Biochemist: The target is a chemoreceptor zinc-binding domain-containing protein.

Target sequence: MGLDVSHDAFNGAYSAFNRFRWFVLKSIGGSYPPHGNKELNEGYWYFGDGYSPETHKGLTEFLKHSDCDGEISPEMCKIVADELEEIMPQIEKLAETEESYGHIKGNGGYVEVTKRFIEGCRLAHERNEPLEFL

Starting nanobody, numbered sequentially along the chain: EVQLVESGGRLVRTGGSLRLSCAASGDTDRIKIIGWFRQAPGKEREVVAEIEVARNKTWHADFVKGRFTISRDNAKNTVYLQMNSLKPEDTAVYYCAAMKYDSPNPDFDHWGQGTQVTVSS

Structural biologist: None of these binders has been made or assayed; the structures and binding effects are all predictions.

Biochemist: What does N105D in the binder's CDR3 do?

Structural biologist: It ranks about the same, so the starting design stays. Asparagine lies against target W22 and hydrogen-bonds to it. Aspartate keeps the packing but loses the bond, which suggests that this bond contributes little.

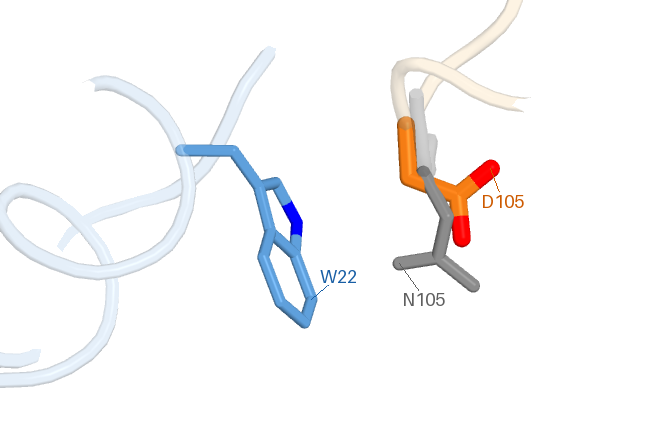
N105D beside target W22, with the old side chain in gray, the new one in orange and the target in blue. Only one of the repeated predictions is pictured each time, with dashes for its possible hydrogen bonds; the discussion ignores those that don't recur across predictions.

Biochemist: And K32N, in CDR1?

Structural biologist: The calculation disfavors it, and lysine stays. Lysine sits near the like charge of target R21, whereas asparagine only grazes target N18. Removing a possible repulsion is not enough, perhaps because the lysine's reach or charge is useful elsewhere.

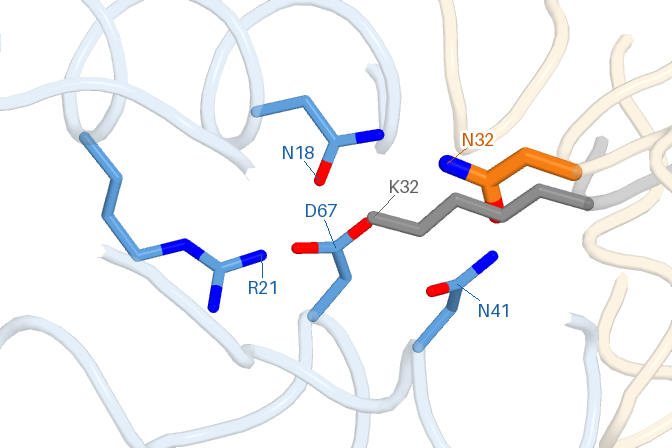
K32N with target N18, R21, N41 and D67.

Biochemist: How about D29E in the same loop?

Structural biologist: The predicted effect is neutral, and it is not kept. Aspartate has a backbone hydrogen bond to target K38, while glutamate finds no consistent contact. That bond seems dispensable.

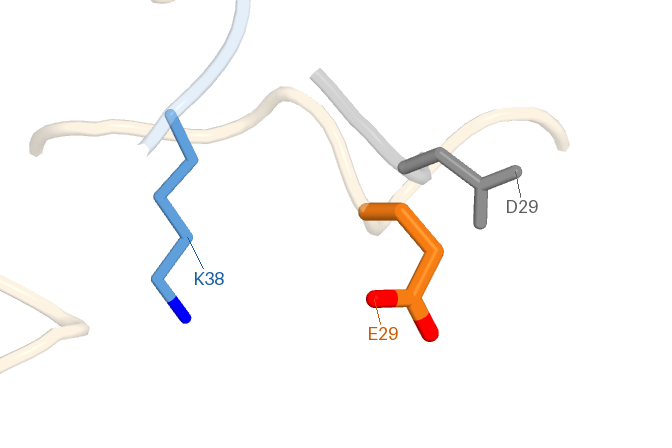
D29E and target K38.

Biochemist: What happens with N105Q?

Structural biologist: It comes out level with the starting design, which stays. Glutamine rests on target W22 without the hydrogen bond, and binder W59 gains contact with target M1. Position 105 appears to tolerate several polar side chains.

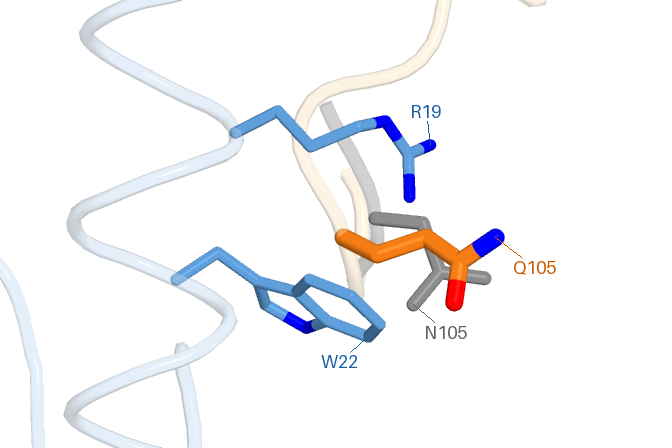
N105Q with target R19 and W22.

Biochemist: How does K57I fare, in CDR2?

Structural biologist: It ranks far lower and is dropped. Lysine packs against target Y14 and C68, and its long, flexible chain may fit where branched isoleucine cannot. The variant has no reliably predicted binding arrangement, so there are no new contacts to confirm that.

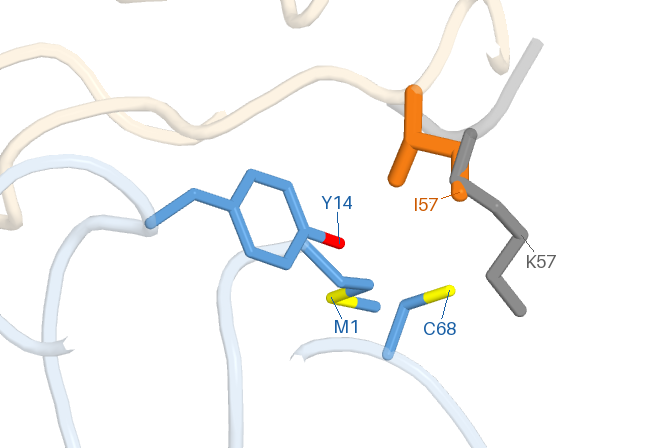
K57I with target M1, Y14 and C68.

Biochemist: And I33T, in CDR1?

Structural biologist: It is a much poorer predicted binder, so isoleucine stays. Isoleucine lies against target Y14 and S15; with threonine, the binder cannot be placed with confidence. The smaller, more polar side chain plausibly weakens an important hydrophobic contact.

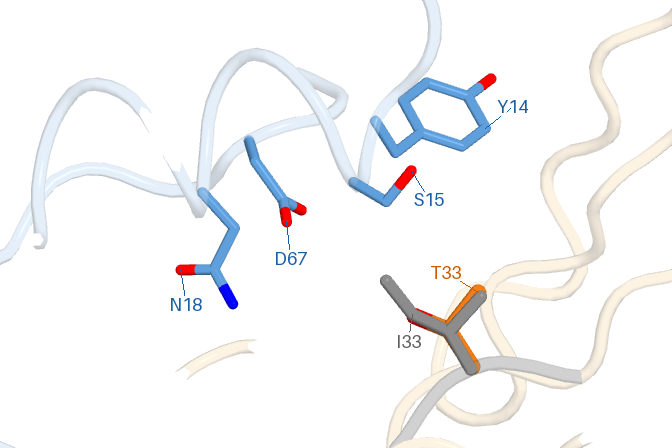
I33T with target Y14, S15, N18 and D67.

Biochemist: What about S103V, in CDR3?

Structural biologist: The ranking is essentially unchanged, and serine stays. Serine has no persistent partner, and valine merely brushes target Y32 and P33, apparently too lightly to matter.

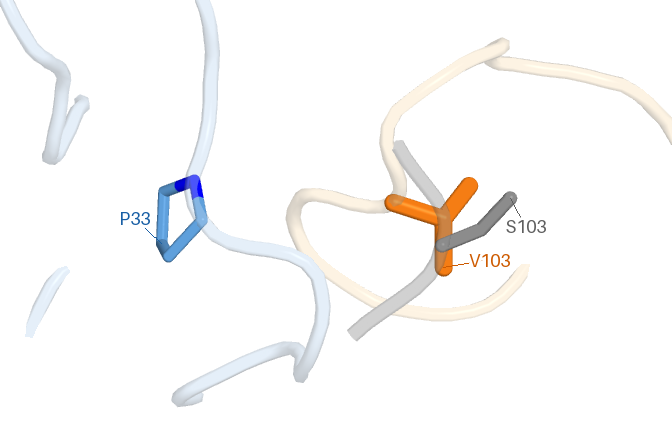
S103V beside target P33.

Biochemist: What does M99L do in that loop?

Structural biologist: It comes out ahead in the prediction and becomes the best design so far. Methionine packs against target S15, while leucine lightly touches S15 and N18. Elsewhere, binder N105 loses its hydrogen bond to target W22, and binder P106 its packing against target N18. These contacts do not explain the gain, though a less flexible side chain may help.

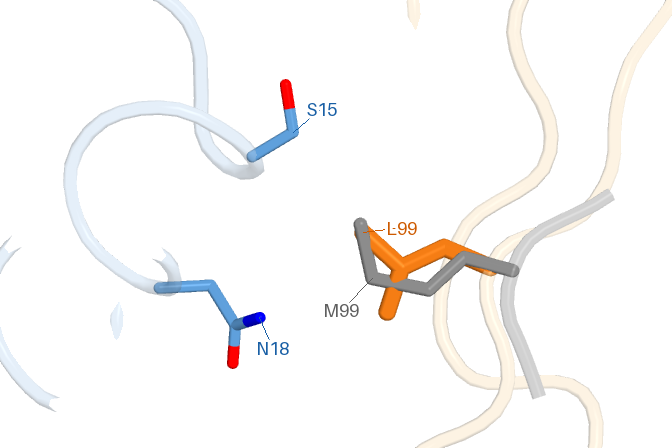
M99L with target S15 and N18.

Biochemist: With L99 in place, what about E52Y in CDR2?

Structural biologist: The calculation favors it, and it is carried forward. Glutamate packs against target Y14 and C68 but puts a negative charge near target D67. Tyrosine keeps that packing, rests against D67 and hydrogen-bonds to it, probably relieving a repulsion. Binder K57 also gains a hydrogen bond to the backbone of target C68, and binder T58 trades its backbone bond with target Y14 for one with target G2.

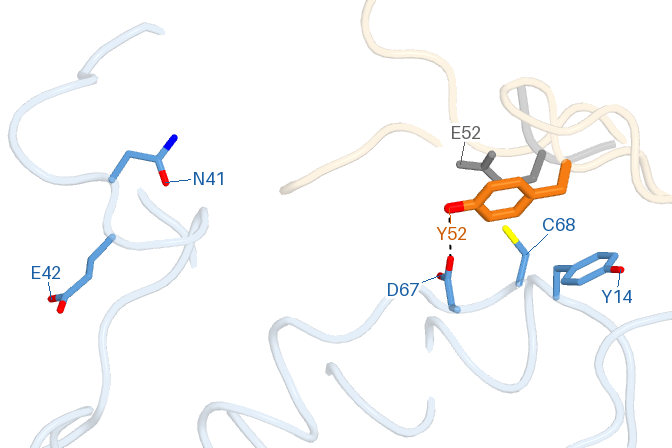
E52Y with target Y14, N41, E42, D67 and C68.

Biochemist: And Y52L at that same position?

Structural biologist: It ranks higher than tyrosine, so the best design so far now carries L52 and L99. Leucine still lies against target Y14 and C68, although the hydrogen bond to target D67 goes, as does binder K57's bond to C68. Those bonds seem less important than a well-fitting, uncharged side chain.

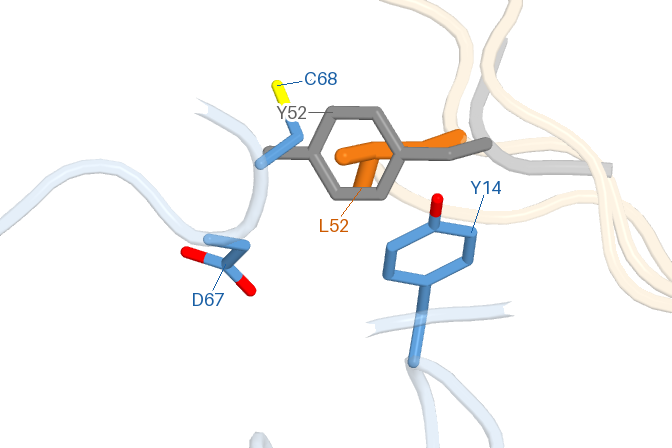
Y52L with target Y14, D67 and C68.

Biochemist: Back in CDR3, how does P106G fare?

Structural biologist: The predicted effect is positive, and glycine joins the two leucines. It keeps the backbone hydrogen bond that proline makes to target N18 but gives up packing against target R19 and W22. Binder N105 gains a backbone bond to R19, while binder D107 exchanges its salt bridge with R19 for packing against the target's Y101. Glycine's backbone freedom may let the loop settle more comfortably.

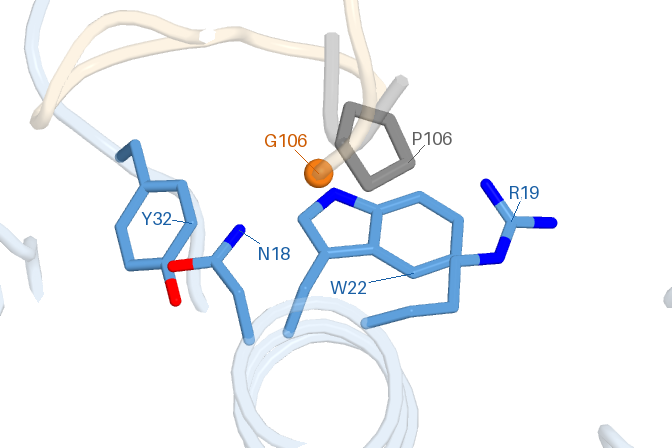
P106G with target N18, R19, W22 and Y32.

Biochemist: What is the effect of L52D?

Structural biologist: It comes out behind in the prediction, so leucine stays. In the best design so far, leucine packs against target Y14, D67 and C68. Aspartate retains Y14 and C68 but returns a negative charge to the vicinity of D67. That likely repulsion seems to outweigh binder T58's recovered backbone bond to target Y14.

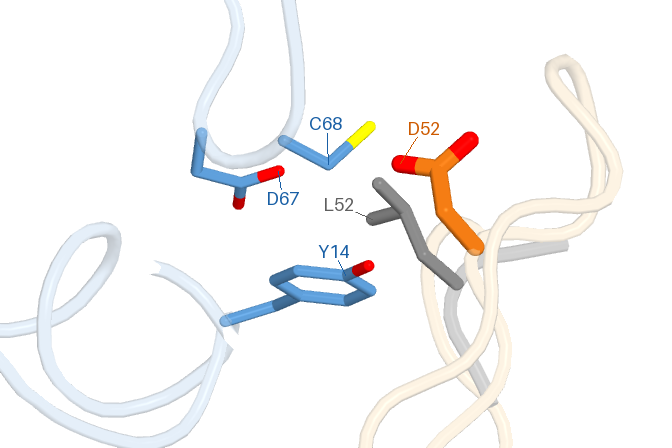
L52D with target Y14, D67 and C68.

Biochemist: And G106L?

Structural biologist: The calculation strongly disfavors it, and glycine stays. Leucine packs against target N18, W22 and Y32 but loses the backbone bond to N18. Binder D107 regains its salt bridge to target R19, and binder N105 and W59 add packing. However, binder L99 leaves target S15 and N18, and binder P104 loses its backbone bond to target W22. The bulk probably displaces the loop from more valuable contacts.

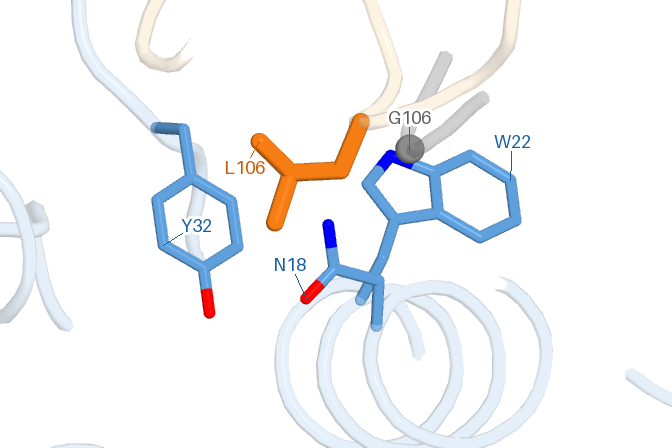
G106L with target N18, W22 and Y32.

Biochemist: How does L52V compare?

Structural biologist: It ranks far lower and is set aside. Valine touches target Y14 and C68 but no longer D67, and binder E50 loses its packing against target S15. Being hydrophobic seems insufficient here: valine is shorter and branches nearer the backbone, which may spoil the fit.

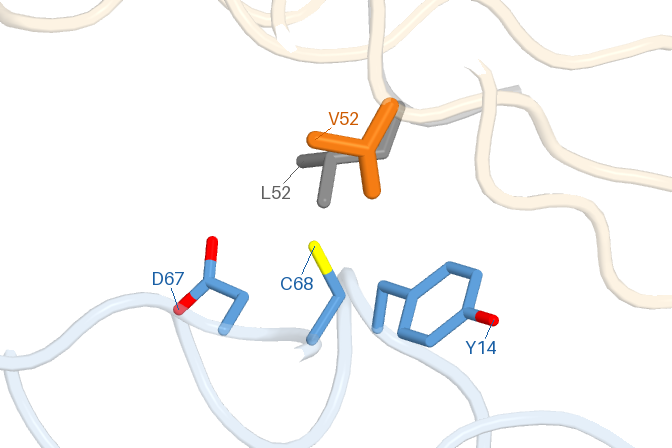
L52V with target Y14, D67 and C68.

Biochemist: What about S103I?

Structural biologist: The predicted effect is strongly negative, so serine stays. Serine now just skims target W22 and Y32. Isoleucine packs against target Y32, G43 and W45 and makes a backbone bond to target N18. Meanwhile, binder L52 loses target D67, and binder D107 loses both its hydrogen bond and its packing with target Y101. Accommodating isoleucine may shift the binder. The smaller valine is neutral, but in the starting design, so the two are not directly comparable.

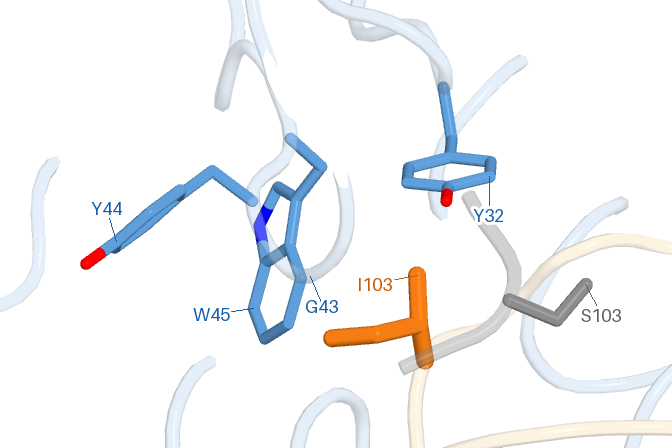
S103I, with the old binder superimposed on the new pose, alongside target Y32, G43, Y44 and W45.

Biochemist: Which design is best overall?

Structural biologist: The one with the substitutions E52L+M99L+P106G. It is a far better predicted binder than the start, with a confidently modelled interface.

Final sequence: EVQLVESGGRLVRTGGSLRLSCAASGDTDRIKIIGWFRQAPGKEREVVAEILVARNKTWHADFVKGRFTISRDNAKNTVYLQMNSLKPEDTAVYYCAALKYDSPNGDFDHWGQGTQVTVSS

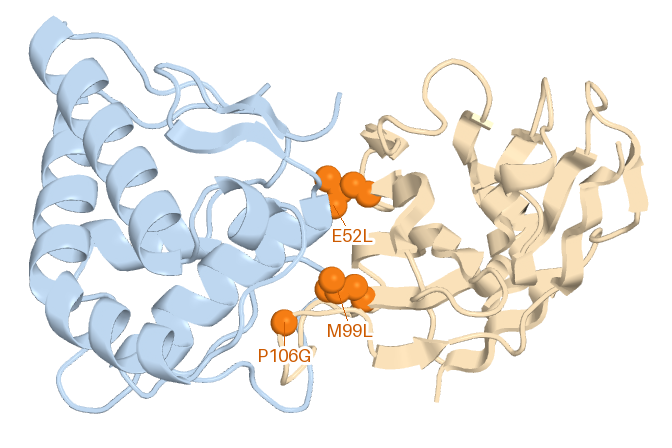
The final complex, with the target in pale blue, the binder in pale orange and the side chains that differ from the start as orange spheres.

Biochemist: What does this target want from a binder?

Structural biologist: The predictions favor close packing around target Y14, S15 and C68. Binder I33, L52, K57 and W59 surround Y14, with L52 and K57 also reaching C68. Binder L99 and F108 rest on S15, and binder E50 hydrogen-bonds to the backbone of Y14 and S15. Binder K32 and R55 form salt bridges with target D67 and D69, respectively. Of these binder positions, 50, 55, 59 and 108 are never varied, so their importance is inferred from contacts alone.

The favored side chains are isoleucine at 33, lysine at 32 and 57, leucine at 99, and an uncharged one with enough reach at 52, preferably leucine. Glycine is favored at 106, where the backbone of binder residues 104 to 106 hydrogen-bonds to W22, R19 and N18 on the target's helix.

The predictions argue against an acid or valine at 52, threonine at 33, asparagine at 32, isoleucine at 57, and bulky side chains at 103 or 106 in the final loop. A new local contact can cost better ones elsewhere.